The target is leucine-rich repeat-containing protein 51.

Target sequence: MQDLLTEEPRPGLKAIRHSNGGRLLTQAVRLNNNTLNDLTDFPDIMEKLLEYPRDIYWIDLSFNDLPNIDPVLATYYNLRNLNLHGNSIQQLTEVDKLAVLPHLRNLTLHGNPIEEEKGYRSYVLSTLPQLKSFDFSGVTKLDRTNAAVWRRMNIKPKVIRKRRDDY

Starting minibinder: GVSASIRYAMYQIAKKAARAGELDGLSEEEAKEALLKNFKKYLKEKMKEKDGITEEEYEEYVKAFKQFLDDHIEDFMYGKPIIQAIN

A model of the two together, with the target as the first chain:
């Protein structure tokens, strides 16, 4: 995580602006192609580096070794874009952790083992109705309809049973 | 199209080689060739499997991996951990 504190921009990118107090004025962070296998230090680093860490709206964590979707990502209420492609996320239910993000519009998960799960796209779209794009592809009305049908047929709702054999 | 398991393998082959230092000191062209060699070896093993890929799929996947390398090689050669401003 310490390597993620470098302030030098990649070639071809704008220099990072600073507040008068020296913190970065961006609310978009790119940490792609690091060897991250967890996000334990991520919130502390964001608090130290950014002037407005609670306003983060764009995160790129692609090309890391994340084995799951850390629930800390759901604490960034304003998040609109989350790139997770090229990690090691396996279980469809990891996506449930993002459902509380009301503004999440764009998500990527391709190039993870999760992509091999049956119903991958339908699970994600039915779990995250707020998405406008998934895996860099726009979400259509047909996609939503297909995902809703798939979910009804494959994911059982919670059932509240009556006492005795009520029919 | 490229299957989900092959796409995952593309990402893993590139990431593992870079992290193992196999690309250190190479030009971009040399790095692409080294990664392509590793990917072709992987695909040859997949062709030996009972429900393995066909020769047509092999050629398609090699072509797809060359495009993957063109798109991402700089991320493995120069892109060290950096927090970056995005407008």
């Amino acid at each position: 995580m310490q390597d993620l504190l470098t302030e030098e921009p990649r070639p071809g990118l704008k220099a990072i602006r600073h507040s008068n107090g020296g913190r970065l004025l961006t609310q978009a962070v790119r940490l792609n192609n690091n060897t991250l296998n967890d996000l334990t230090d991520f919130p502390d680093i964001m608090e130290k580096l950014l002037e407005y860490p609670r306003d983060i709206y764009w995160i790129d964590l692609s090309f890391n070794d994340l084995p799951n979707i850390d629930p800390v990502l759901a604490t960034y209420y304003n998040l609109r874009n989350l790139n997770l492609h090229g990690n090691s996320i396996q279980q469809l239910t990891e996506v449930d952790k993002l459902a509380v993000l009301p503004h999440l519009r764009n998500l990527t998960l391709h190039g993870n083992p999760i992509e091999e799960e049956k119903g991958y796209r339908s699970y994600v779209l039915s779990t995250l109705p707020q998405l406008k794009s998934f895996d860099f592809s726009g979400v259509t009305k047909l996609d939503r309809t297909n995902a809703a049908v798939w979910r009804r047929m494959n994911i059982k709702p919670k059932v509240i049973r009556k006492r005795r054999d009520d029919y | 199209g490229v299957s989900a398991s092959i796409r995952y393998a593309m990402y893993q082959i590139a990431k593992k080689a870079a992290r193992a230092g196999e690309l250190d000191g190479l030009s971009e062209e040399e790095a692409k060739e080294a990664l392509l060699k590793n990917f072709k070896k992987y695909l040859k093993e997949k062709m030996k499997e009972k429900d393995g890929i066909t020769e047509e799929e092999y050629e398609e996947y090699v072509k797809a991996f060359k495009q993957f390398l063109d798109d991402h090689i700089e991320d493995f050669m120069y892109g060290k951990p950096i927090i970056q401003a995005i407008n």

All structures here are computed, so read every effect on binding as a prediction, not a measurement.

## Trial 1: Y8N+I83Y

In the starting design, our first template, Y8 on helix 1 touches target N112 and P113, and loop residue I83 meets target L4, V29 and L49. The predicted verdict on Y8N+I83Y is greatly reduced binding. The variant cannot be placed reliably, so contacts cannot tell us which edit is responsible. The template stays.

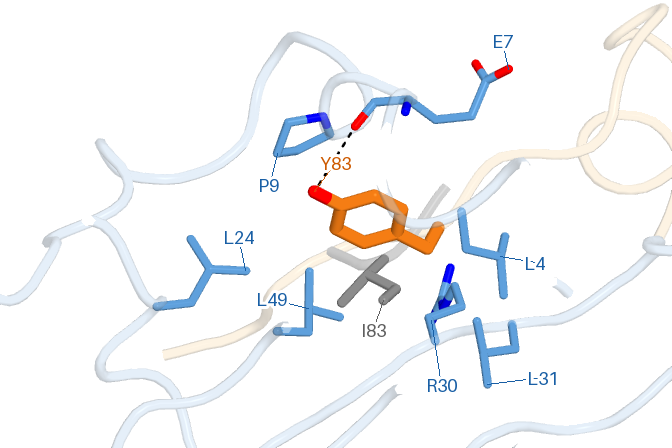
I83Y near target L4, L31 and L49, with the old side chain gray, the new one orange and target residues blue. Dashes in these pictures mark polar contacts in a single prediction; the text follows the consensus of the predictions, so the two can differ.

## Trial 2: F76L+A85V

F76 on helix 3 rests against target N33 and F63, while A85 on the binder's strand touches target I16. With F76L+A85V engineered in, the target is expected to find the binder a much tighter partner. L76 keeps only F63. V85 adds target T26 and backbone hydrogen bonds with target R10 and G12. Valine suits strands and may seat this one better, though neither edit is tested alone. Both enter the template.

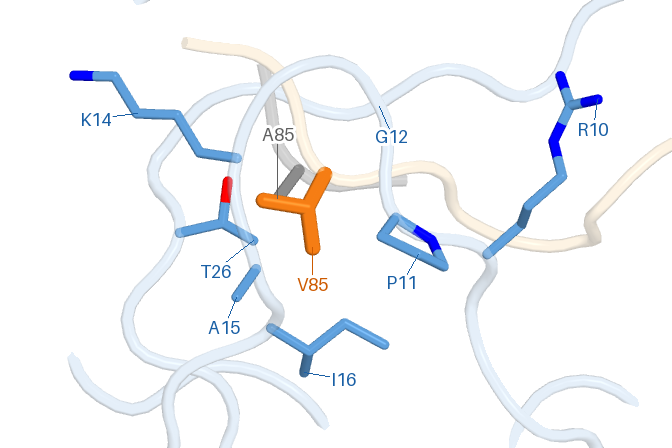
A85V among target R10, G12, I16 and T26.

## Trial 3: R7L+F68Y

R7 on helix 1 touches target H110 and forms a salt bridge with target E115; F68 on helix 3 meets target F63. Predicted binding with R7L+F68Y worsens sharply. No trustworthy pose emerges, so the loss of arginine's charge and a poorly accommodated tyrosine hydroxyl are only possible causes.

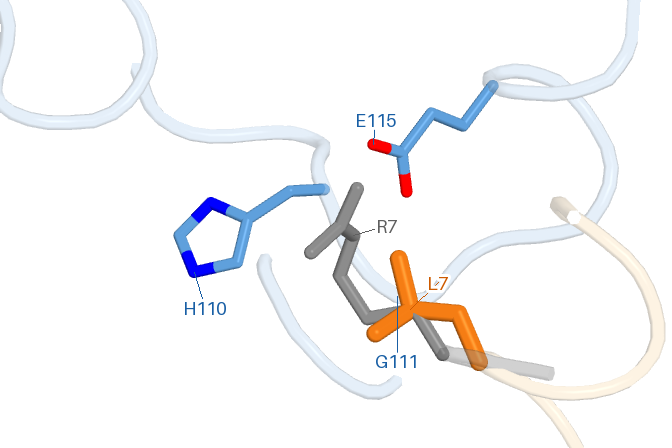
R7L, laid onto the earlier design's pose, beside target H110, G111 and E115.

## Trial 4: Y8Q+K80Q

In the template, Y8 hydrogen-bonds to target S88 and lies across target G111, N112 and P113. Loop residue K80 grazes target N33 and N34. Against the template, Y8Q+K80Q loses heavily on predicted affinity. Q8 retains only P113, and Q80 remains peripheral, making the missing tyrosine the likelier cause.

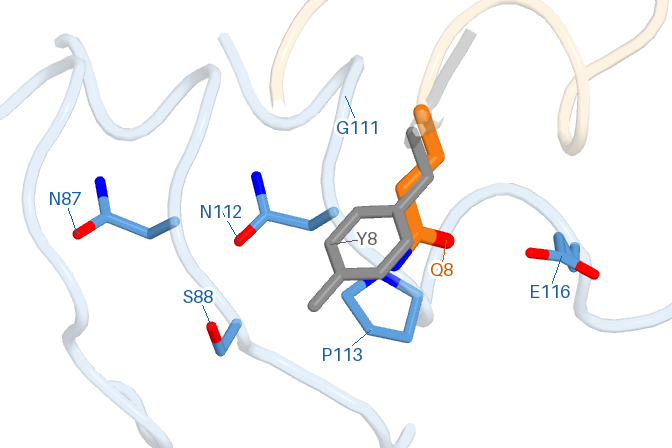
Y8Q beside target S88, G111, N112 and P113.

## Trial 5: I82K+Q84I

Loop residue I82 only skims the target, while Q84 on the strand hydrogen-bonds to target R10 and R30. If I82K+Q84I is made, binding is predicted to be comparable. K82 gains a salt bridge with target D3; I84 loses the side-chain hydrogen bonds but keeps its backbone pairing with R30. Gain and loss may cancel, and neither edit is kept.

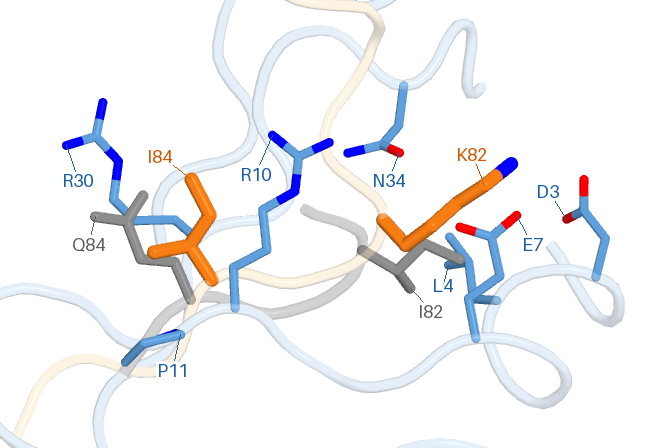
Q84I and I82K with target D3, L4, R10 and R30.

## Trial 6: D75L+P81G

D75 on helix 3 makes a backbone hydrogen bond to target N33, and loop residue P81 brushes target N34. Following D75L+P81G, the modelled complex is far more stable. L75 keeps that bond and nestles against target N32, N33 and F63, while the G81 backbone bonds to N33 and N34. Leucine probably buries more surface, and glycine supplies the flexibility and amide hydrogen that proline lacks. The pair joins the template.

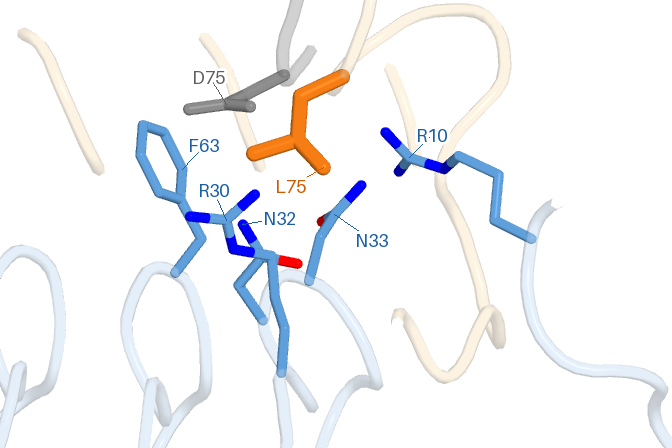
D75L near target R30, N32, N33 and F63.

## Trial 7: K15G+R19H

On helix 1, K15 and R19 both form salt bridges with target D65. K15 also touches target F63 and bonds to the target backbone at N64 and G86. The computed verdict on K15G+R19H is much weaker binding. G15 makes no lasting contact, and H19 hydrogen-bonds to target N33, probably a poor exchange for two salt bridges.

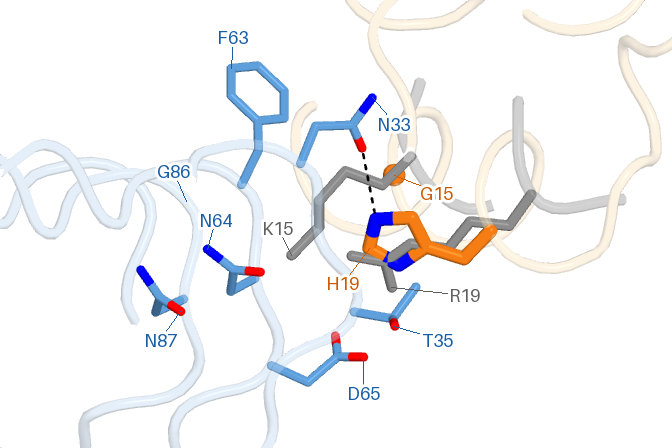
R19H and K15G with target N33, T35, F63 and D65.

## Trial 8: Y11H+F68M

Y11 on helix 1 sits among target F63, H85, G86, H110 and G111, hydrogen-bonding to H110. Binder F68 also meets F63. Engineering in Y11H+F68M is predicted to give the target a far looser partner. M68 still reaches F63, but H11 loses both target histidines, suggesting that its smaller ring underfills the site.

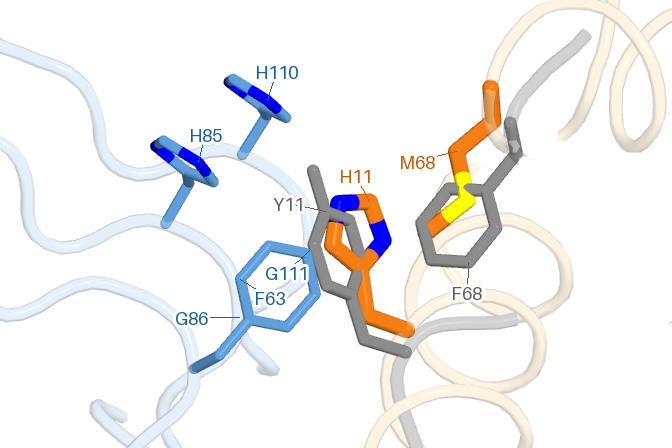
Y11H and F68M beside target F63, H85 and H110.

## Trial 9: S5R+Q84D

S5 on helix 1 touches target E116; binder Q84 contacts target R10 and R30 and pairs with the latter's backbone. Predicted binding with S5R+Q84D holds. R5 forms a salt bridge with E116 and D84 with R10, but hydrogen bonds disappear at binder positions 81, 82, 84 and 87. These losses may offset the new charge pairs. The template is unchanged.

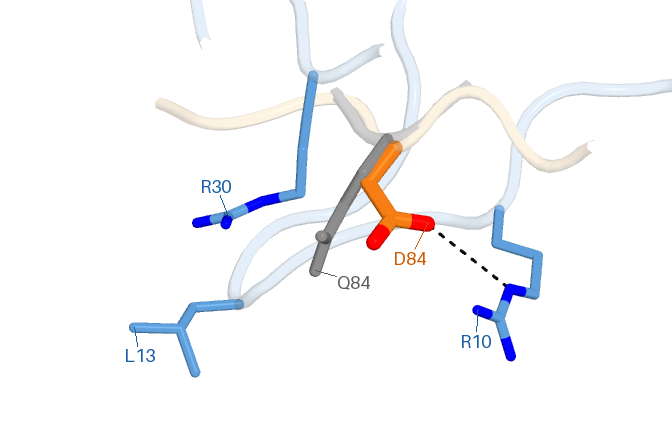
Q84D with target R10, L13 and R30.

## Trial 10: L75D+V85A

These edits restore two starting residues. Binder L75 covers target N32, N33 and F63, and binder V85 touches target I16, L24 and T26. Against the template, L75D+V85A loses on computed affinity. D75 forms salt bridges with target R10 and R30, while A85 reaches only I16. The charge pairs apparently cannot repay the packing lost at the two sites.

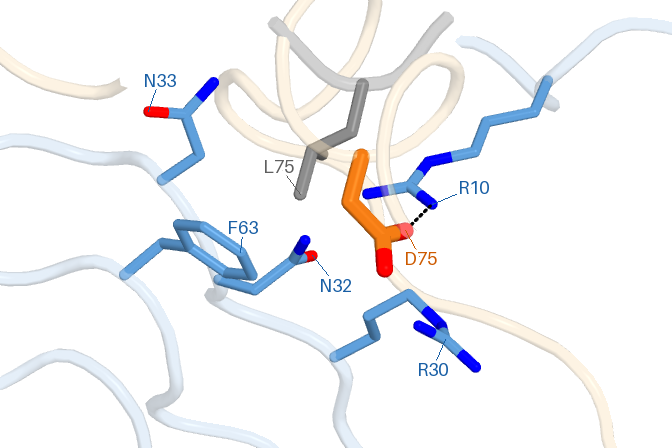
L75D among target R10, R30, N33 and F63.

## Trial 11: Y8R+Q84G

Binder Y8 spans target S88 and G111 to P113, and binder Q84 leans on target R10 and R30. If Y8R+Q84G is made, binding is expected to be poorer. R8 gains a salt bridge with target E116 but keeps only P113 of the old contacts, and G84 hardly engages the target. Lost packing at either position could explain the decline.

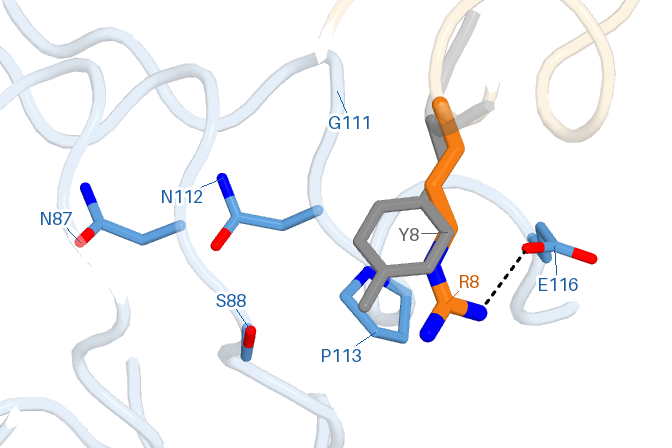
Y8R near target S88, P113 and E116.

## Trial 12: Y8E+V85E

Two acids replace binder Y8, which bonds to target S88, and binder V85, which rests on target I16, L24 and T26. Following Y8E+V85E, the predicted complex is much less stable. E8 still covers target G111 to P113 but lies near target E116, which probably repels it. E85 trades its packing for a salt bridge with target R17, possibly a further cost.

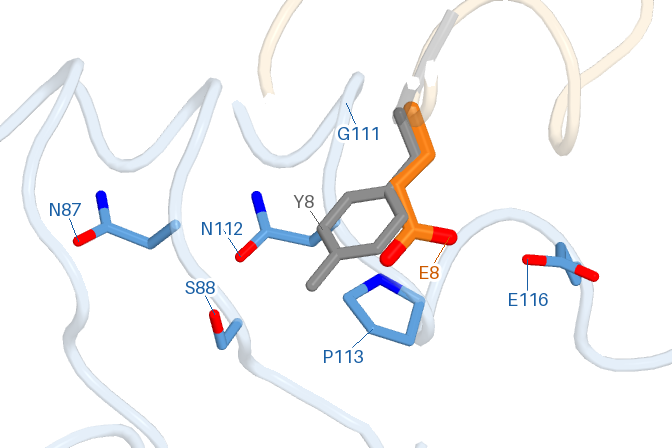
Y8E beside target G111, N112, P113 and E116.

## Trial 13: Y8F+G79K

Y8F removes the binder hydroxyl that bonds to target S88, and G79K adds a side chain where the binder loop grazes target N32 and N33. The modelled verdict is reduced binding. F8 keeps target N112 and P113, K79 finds no stable partner, and binder L75 loses N33. The hydroxyl may matter, but so may a disturbed loop.

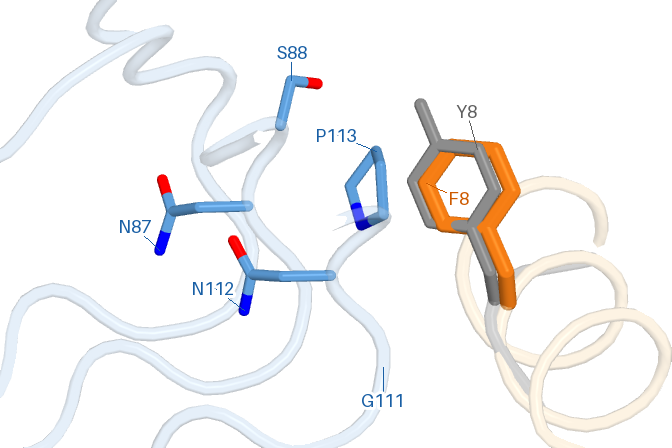
Y8F with target S88, N112 and P113.

## Trial 14: Y11H+L75D

Binder Y11 reaches target H85 and H110 and shares target F63 with binder L75. With Y11H+L75D built in, the target is predicted to find the binder a much looser partner. H11 again loses both histidines, and D75 swaps packing for a salt bridge with target R30. Both Y11H variants fall steeply, which points to the tyrosine without isolating it.

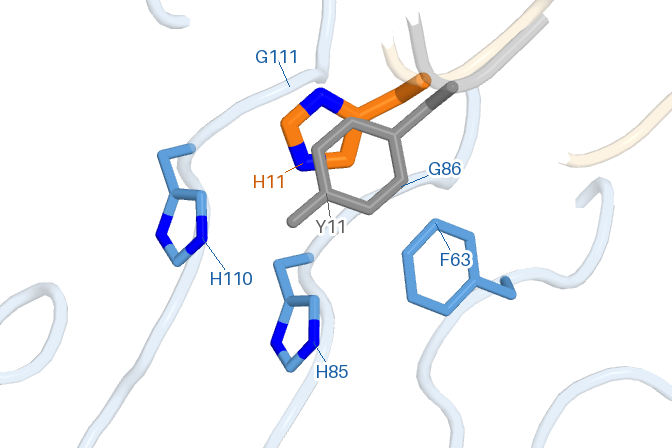
Y11H among target F63, H85, G86 and H110.

## Trial 15: I82M+I83L

In the binder loop, the I82 backbone bonds to target N34, and I83 sits against target L4, L31 and L49. Computed binding with I82M+I83L holds. M82 keeps the bond and touches target R10. L83 meets target P9 and L31 and pairs with the R10 backbone. Similar nonpolar side chains seem acceptable here, but the template stays.

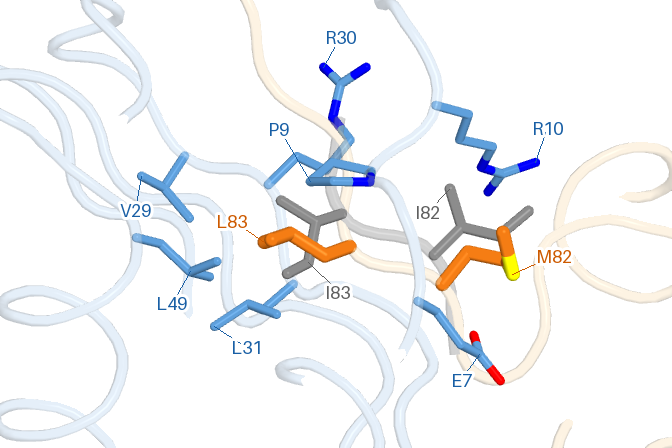
I83L and I82M near target P9, R10 and L31.

## Trial 16: F68I+I83A

Binder F68 contacts target F63, and binder I83 lies on the three target leucines. Against the template, F68I+I83A loses by a wide margin on predicted affinity. The pose shifts: I68 has no consistent contact, A83 moves to target R10 and R30, and binder I82 takes over target L31 and L49. Shrinking two nonpolar anchors probably unseats the binder.

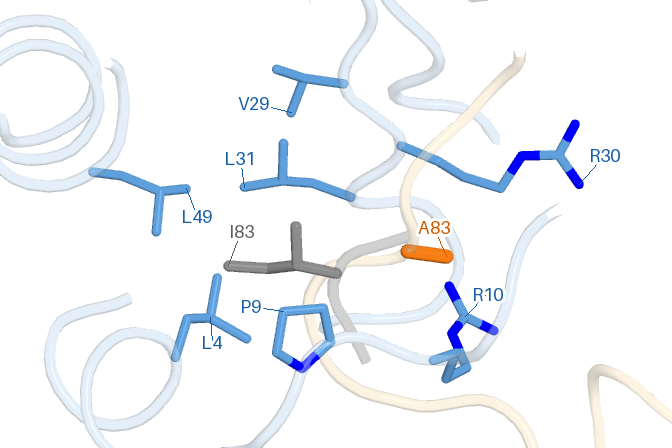
I83A with target R10, R30, L31 and L49.

## The resulting design

The best design carries F76L+A85V+D75L+P81G and is predicted to bind far better than the start.

Final sequence: GVSASIRYAMYQIAKKAARAGELDGLSEEEAKEALLKNFKKYLKEKMKEKDGITEEEYEEYVKAFKQFLDDHIELLMYGKGIIQVIN

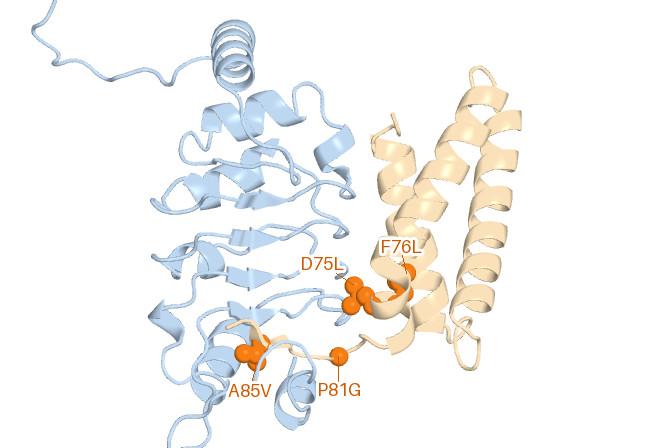
The final complex, with the target pale blue, the binder pale orange and side chains that differ from the start as orange spheres.

Because edits come in pairs, each position's needs are inferred. On binder helix 1, the predictions favor tyrosines at 8 and 11, which combine broad packing with hydrogen bonds, and positive residues at 7, 15 and 19 facing target E115 and D65. Around target F63, they favor binder F68, L75 and L76. In the binder's loop and strand, they favor glycine at 81 for backbone bonding, isoleucine or leucine at 83, and valine at 85.

Binder positions 5, 82 and 84 appear more tolerant, although glycine at 84 is doubtful. The predictions argue against shrinking the aromatic anchors, placing an acid near target E116, and giving up close packing to gain a salt bridge.